Side-chain swaps in a minibinder against an ArsR-type protein

A tryptophan on a helix toward the target's C-terminus is the landmark of this site, with side chains from both helices of the starting binder gathered around it. The target is a bacterial HTH arsR-type domain-containing protein, and the binder is a 64-residue, two-helix miniprotein. Every structure here, and every gain, loss or lack of effect, is computed rather than measured.

Target sequence: MPDNVVRRDTVADTSDDLFRALADPTRRRIMDLLAERGSLTVSELAAQFPDLVASGISKHLMALRATGLVTAARQGRHQLYTIDADAMSRALVPWLARYETYWAGALTRLREAAVEPDGGDAGTL

Starting binder: MSEEVIEEIEEELELLRRILWLLRIIIRFAGGARSSEIRRIEERYEEEYRELSRYLRRARRRAR

Co-folded model of the target and the binder:
């Protein structure tokens, strides 16, 4: 049962899309390959995933592109996919700033709930 | 100590894991000063991950 903890409203759903896109291990491996090679076509990526067909790779690339993590540039008849580290930073950094504020409070509450019931007679001595 | 606390900690660890992976990708591709700034942030979240993992282990022992 997925809960409905939406960290952002629907108007700018970019960070939620980012995390959803990168939860998939295949998409993470695509990102690693792009980092190593710079840019790759769908056919070149498909060669690295012999268990997937090219349409499966295209779907993963579309998901990554929708979040801004990769860009596609035309080269002849092919699309070359490349990581957009600047776009990744723009999508992630504001979310991290909000998360750090939320997390500092949340960690304190989790520590108190997990470790210490109130009334522990701190001093006794 | 409730199962709700354990589930909450597990959810936060999963979120931290996703954040750490994103930071590591950015570190690999970003150049210059941005890379070193992001690495400092990654190190902080890695420490938070370890800290919360300790609390999860304590919470699980108490639930037994």
């Amino acid at each position: 049962m997925p809960d409905n903890v939406v960290r952002r409203d629907t108007v700018a759903d970019t960070s939620d899309d980012l995390f959803r896109a990168l939860a998939d291990p295949t998409r993470r491996r695509i990102m690693d390959l792009l980092a190593e090679r710079g840019s790759l076509t769908v056919s070149e990526l498909a060669a690295q995933f012999p268990d997937l067909v090219a349409s499966g790779i295209s779907k993963h690339l579309m998901a990554l592109r929708a979040t801004g993590l990769v860009t596609a540039a035309r080269q002849g008849r092919h699309q070359l996919y490349t990581i957009d580290a600047d776009a990744m930073s723009r999508a992630l950094v504001p979310w991290l700033a909000r998360y750090e504020t939320y997390w500092a409070g949340a960690l304190t509450r989790l520590r108190e709930a997990a470790v210490e019931p109130d009334g522990g007679d701190a001093g006794t001595l | 100590m409730s199962e709700e606390v354990i589930e909450e900690i597990e959810e936060e660890l999963e979120l931290l894991r996703r954040i750490l992976w994103l930071l590591r990708i950015i570190i690999r591709f970003a150049g210059g000063a941005r890379s070193s700034e992001i690495r400092r942030i990654e190190e902080r979240y890695e420490e938070e991950y370890r800290e919360l993992s300790r609390y999860l282990r304590r919470a699980r022992r108490r639930a037994r």

That tryptophan is the target's Trp103, and binder residues Glu12, Leu16, Glu48 and Leu52 surround it. Further along the binder's first helix, Ile19, Trp21, Leu22, Leu23, Ile25, Ile26 and Phe29 cover a mostly hydrophobic surface. All swaps are in the binder. Each mutant is built on and compared with the reference, meaning the best design so far, initially the starting binder.

Arg28→Met in the first helix, together with Ile41→Val in the second, is computed to be unfavorable. In the reference, binder Arg28 only grazes the target's Ala35 and Glu36, and Ile41 has no lasting partner. The mutant cannot be placed reliably on the target, and such sparse original contacts do not explain why. Neither swap is kept.

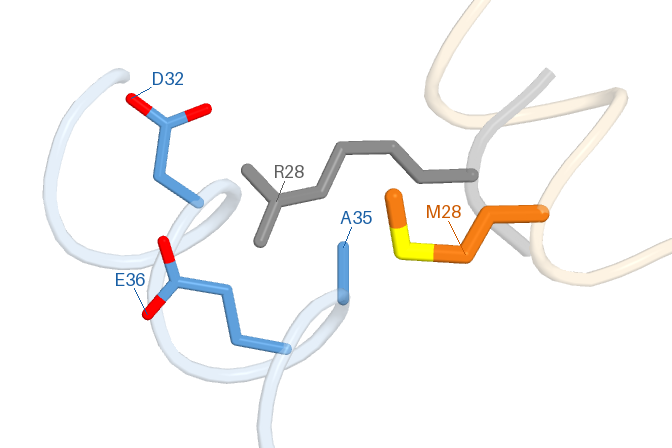
Binder Arg28→Met, with the old side chain in gray, the new one in orange, and target residues Asp32, Ala35 and Glu36 in blue. Here and below, any dashes link polar atoms that lie close in one sampled model; some don't hold up in repeat predictions, and the text doesn't count them.

Glu48→Gln, in the second helix, is predicted to be harmless but no help. Glutamine lies against the target's Trp103 as glutamate does and adds a hydrogen bond to it, while binder Glu8 loses its packing against target Leu110. Simply removing this negative charge seems to buy little, and the reference stays.

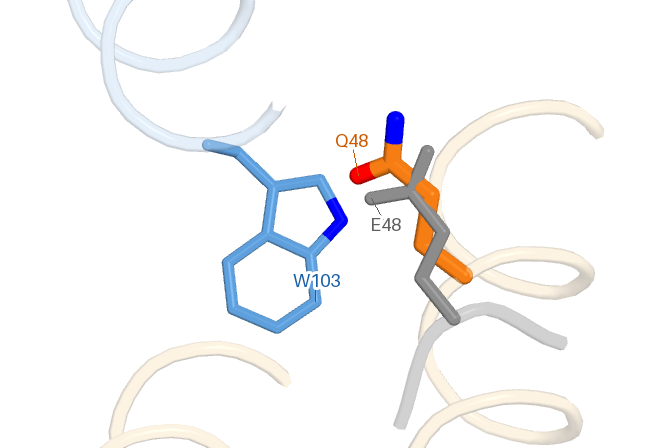
Binder Glu48→Gln beside target Trp103.

Leu15→Asp with Glu48→Tyr scores about level with the reference and is not kept. Binder position 15 is marginal in both models: leucine skims the target's Trp95 and Tyr99, aspartate only Tyr99. The new tyrosine keeps the contact with target Trp103, reaches Leu107 and hydrogen bonds to Glu100, while some packing elsewhere is lost or shifted. The swaps could each be neutral, or they could cancel.

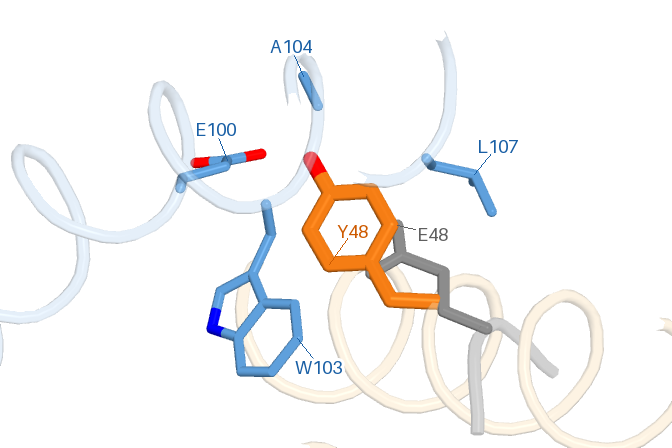
Binder Glu48→Tyr with target Glu100, Trp103, Ala104 and Leu107.

With Trp21→Ser, the binder is predicted to bind more weakly. This first-helix tryptophan rests against the target's Leu22, Arg28 and Met31, whose long or branched side chains suit a broad indole ring. Serine is far too small to cover that surface, which probably explains why no dependable binding mode emerges. The tryptophan stays.

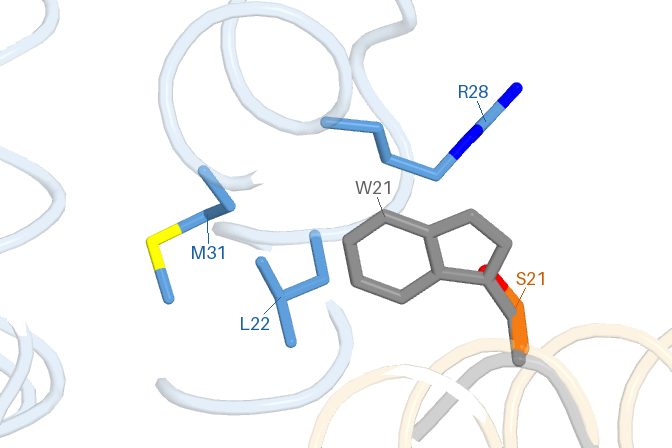
Binder Trp21→Ser laid onto the earlier design's pose, with target Leu22, Arg28 and Met31.

Glu12→Ser, in the first helix, is computed to be neutral. Glutamate leans on the target's Trp103, whereas the shorter serine hardly reaches it, and binder Glu8 picks up a salt bridge to target Arg109. Perhaps the glutamate's packing is worth little, or the new bridge makes up for it. The reference is unchanged.

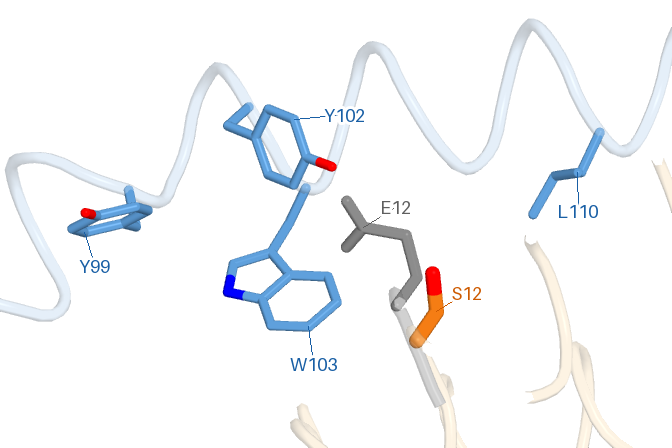
Binder Glu12→Ser with target Tyr99, Tyr102, Trp103 and Leu110.

Trp21→Gln scores below the reference and is dropped. The ring's contacts with target Leu22, Arg28 and Met31 give way to a complex too uncertain to interpret. Glutamine is longer than serine yet also fails to stand in, suggesting that the site needs a broad nonpolar surface.

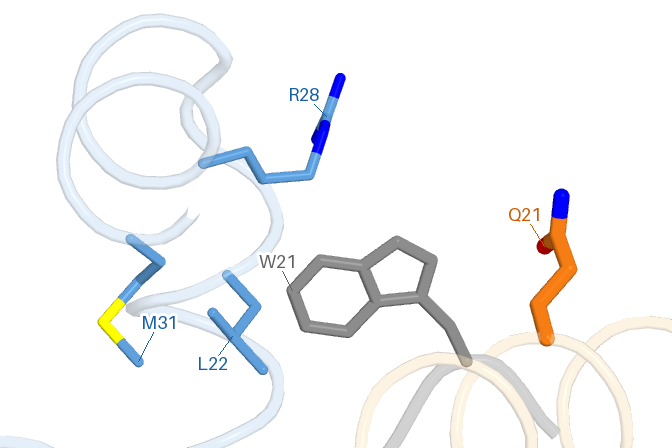
Binder Trp21→Gln with target Leu22, Arg28 and Met31.

Glu12→Gln makes no clear difference to predicted binding. Glutamine preserves the glutamate's packing against target Trp103 and extends to Leu107, while binder Leu22 slips off target Leu18. As with serine, exchanging this acid for a neutral polar side chain appears to gain nothing, so the reference stands.

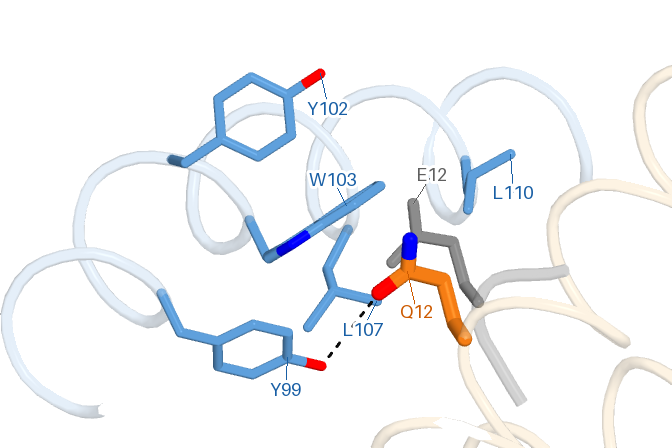
Binder Glu12→Gln with target Tyr99, Tyr102, Trp103, Leu107 and Leu110.

The combination of Ile9→Pro, Glu11→Lys and Arg44→Glu is predicted to be harmful. In the reference, Ile9 sits against target Leu110, Glu11 has no stable contact, and Arg44 forms a salt bridge with target Glu100. The mutant has no trustworthy placement and is set aside. Proline may disrupt the first helix, and glutamate at position 44 would face another acid, but these effects cannot be separated.

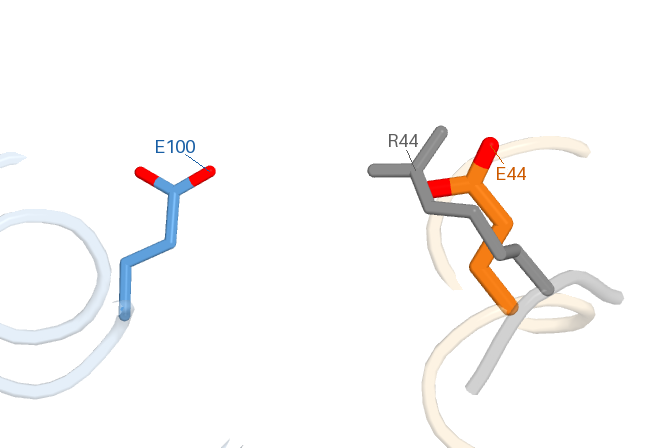
Binder Arg44→Glu beside target Glu100.

Arg34→Tyr plus Glu48→Val leaves the modelled interface about as good as before. Early in the second helix, Arg34 only brushes the target's Asp86 and Ser89, while tyrosine settles against Ser89. Valine retains the contact with target Trp103 and adds Leu107. Packing grows along the binder's second helix but thins along the first, perhaps an even trade, and neither swap is carried forward.

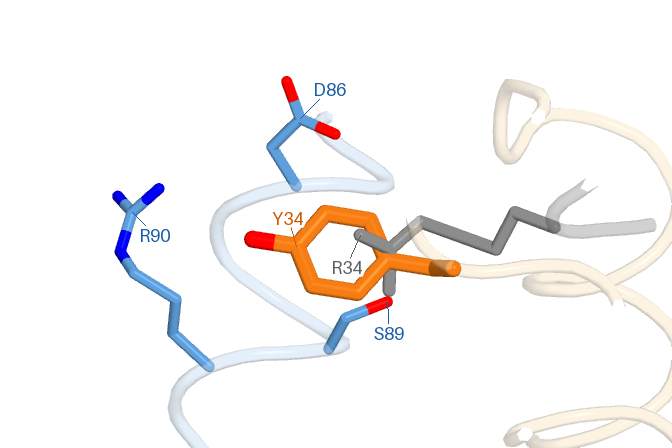
Binder Arg34→Tyr with target Asp86, Ser89 and Arg90.

Met1→Arg with Ile26→Lys is computed to be unfavorable and is discarded. Met1, at the binder's N-terminus, touches target Ala114, and Ile26 nestles against target Met88, Ser89 and Leu92. No convincing complex is found for the mutant. Pushing a charged lysine into that largely nonpolar patch is a plausible cause, although the terminal swap may contribute.

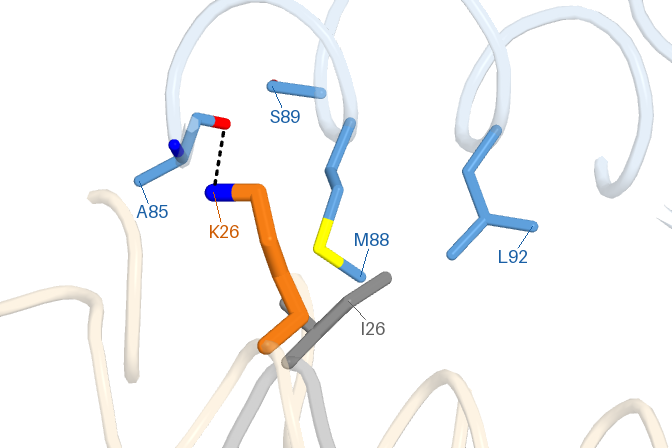
Binder Ile26→Lys with target Ala85, Met88, Ser89 and Leu92.

The Glu48→Arg mutant is predicted to bind much more tightly, and it becomes the reference. Where glutamate rests on the target's Trp103, arginine makes a salt bridge with the target's Glu100. Hydrogen bonds also appear from binder Tyr45 to target Glu100 and from binder Glu12 to target Tyr99. The mutants carrying glutamine, tyrosine or valine here all remove the acid without a net gain, so the likely benefit is a well-placed positive charge next to Glu100.

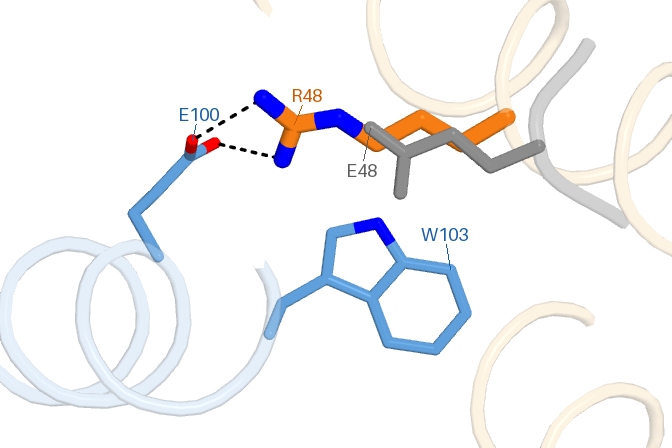
Binder Glu48→Arg with target Glu100 and Trp103.

With Glu12→Tyr, the modelled interface deteriorates. The glutamate's hydrogen bond to target Tyr99 is replaced by one to Tyr102, and the ring lies against target Tyr102, Trp103, Ala106 and Leu110. Elsewhere, binder Arg18 loses its packing with target Phe19, as does binder Tyr45 with target Tyr99. The bulky ring may win local contacts at the expense of the overall fit, and it is not kept.

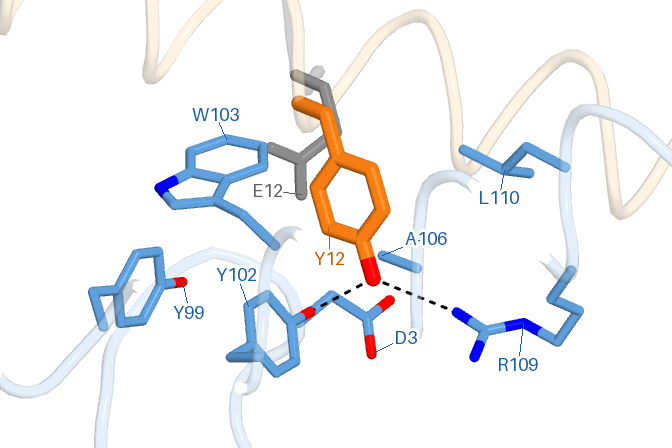
Binder Glu12→Tyr with target residues including Tyr99, Tyr102, Trp103, Ala106 and Leu110.

Met1→Ser, Glu11→Leu and Glu12→Leu together score above the reference, and all three are carried forward. Serine gives up the methionine's contacts with target Ala113 and Ala114, and position 11 has no consistent partner before or after. Leu12 trades the hydrogen bond to target Tyr99 for packing against Tyr102 and Trp103. Binder Glu8 also gains a salt bridge to target Arg109, while several binder side chains stop packing against Tyr99. A medium-sized hydrophobe suits those aromatic rings, making Leu12 a reasonable explanation, but it is not tested alone.

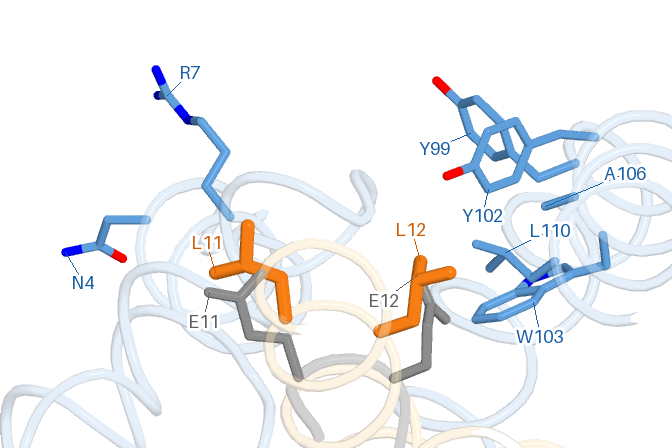
Binder Glu12→Leu and Glu11→Leu with target residues including Tyr99, Tyr102, Trp103 and Leu110.

Arg28→Lys paired with Arg58→Glu is predicted to be helpful, and this mutant takes over as the reference. Lysine keeps the arginine's hydrogen bond to the backbone of target Ala35, though not its packing there. Position 58, late in the second helix, rests on target Val115 with either side chain. Binder Tyr55 newly meets target Leu107, and binder Ala59 meets target Ala114. That end of the helix may sit more snugly, but the swapped residues' own contacts do not explain the gain.

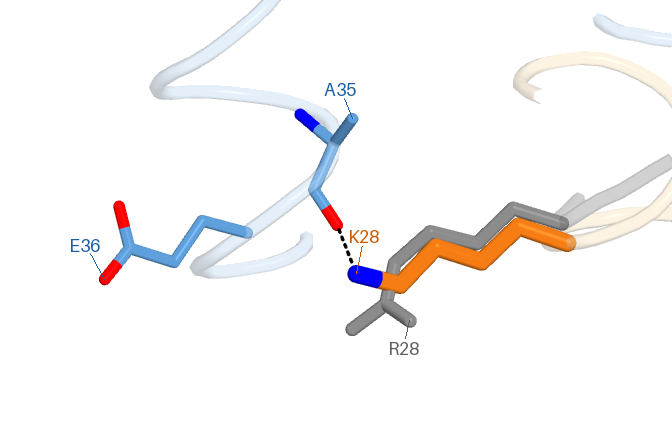
Binder Arg28→Lys with target Ala35 and Glu36.

The mutant with Leu16→Ser, Arg48→Lys and Glu58→Gln scores far below the reference and is rejected. Serine exchanges the leucine's packing against target Trp103 for a hydrogen bond to Tyr99. Lysine still pairs with target Glu100 and touches Trp103, but lacks the contact with Leu107 that arginine makes in the current reference. Glutamine leaves target Val115 and only skims Pro117 and Asp118. Each swap sheds some packing, so the large drop may be cumulative and cannot be assigned to any one.

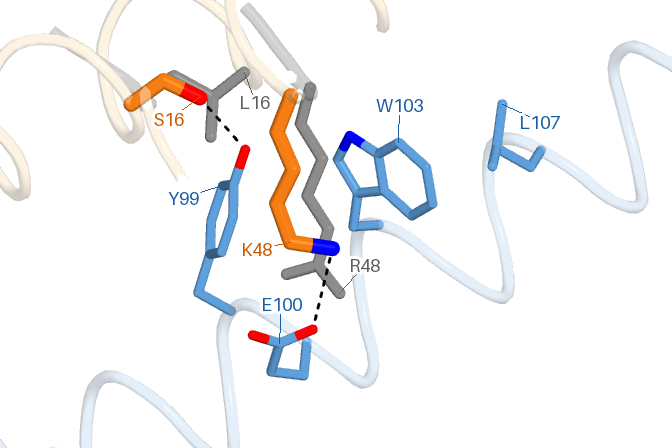
Binder Arg48→Lys and Leu16→Ser with target Tyr99, Glu100, Trp103 and Leu107.

With Arg18→Gln and Arg44→Tyr, the binder is predicted to bind more weakly, so both arginines stay. Arg18, in the first helix, lies against target Phe19 and Arg28 and hydrogen bonds to the backbone of target Leu22. Glutamine relieves the close approach of two positive charges but retains only a glancing contact with target Arg28. Tyr44 loses the arginine's salt bridge to target Glu100 and finds no other partner. Binder Tyr45 and Arg48 also lose their bonds to Glu100, suggesting that this polar network holds together as a unit, though either swap could account for the decline.

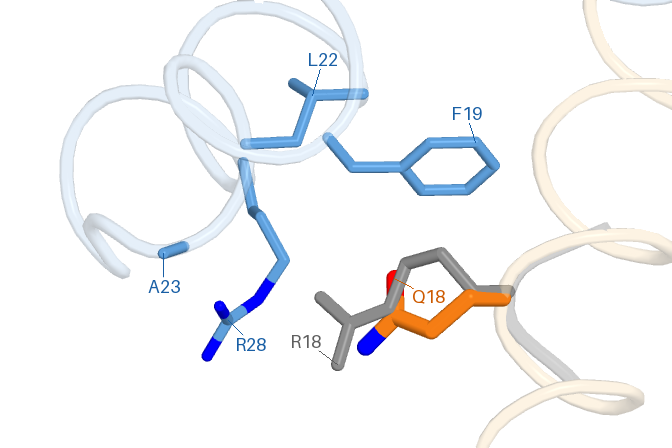
Binder Arg18→Gln with target Phe19, Leu22, Ala23 and Arg28.

The best design overall carries Met1→Ser, Glu11→Leu, Glu12→Leu, Arg28→Lys, Glu48→Arg and Arg58→Glu. It scores far above the starting binder, and its interface is predicted with confidence.

Final binder: SSEEVIEEIELLLELLRRILWLLRIIIKFAGGARSSEIRRIEERYEERYRELSRYLREARRRAR

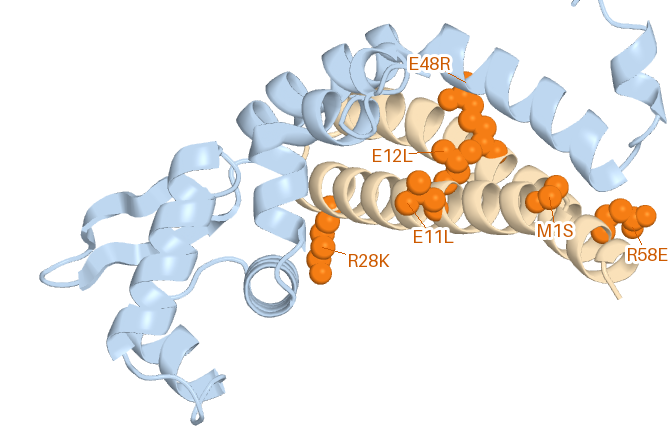
The whole final complex, with the target in pale blue, the binder in pale orange, and side chains that differ from the start as orange spheres.

The predictions most clearly favor positive charge facing the target's Glu100. Binder Arg44 and Arg48 both pair with it, supported by a hydrogen bond from Tyr45, and arginine at 48 is the only swap shown to help on its own. Around target Trp103, Leu107 and Leu110, the favored binder supplies packing from Ile9, Leu12, Leu15, Leu16, Leu52 and Tyr55. Position 12 tolerates serine or glutamine and carries leucine in the best design, but tyrosine is unfavorable there despite its extra contacts.

The models also favor keeping binder Trp21 against target Leu22, Arg28 and Met31, along with the hydrophobic face formed by binder Ile19, Leu22, Leu23, Ile25, Ile26 and Phe29. Around that core, binder Arg18 and Lys28 hydrogen bond to the target's backbone, while binder Glu8 and Arg34 pair with target Arg109 and Asp86. The predictions argue directly against smaller polar residues at binder position 21. With less certainty, since the swaps come in combinations, they also argue against proline at 9, serine at 16, a charge at 26, and giving up the arginines at 18, 44 and 48.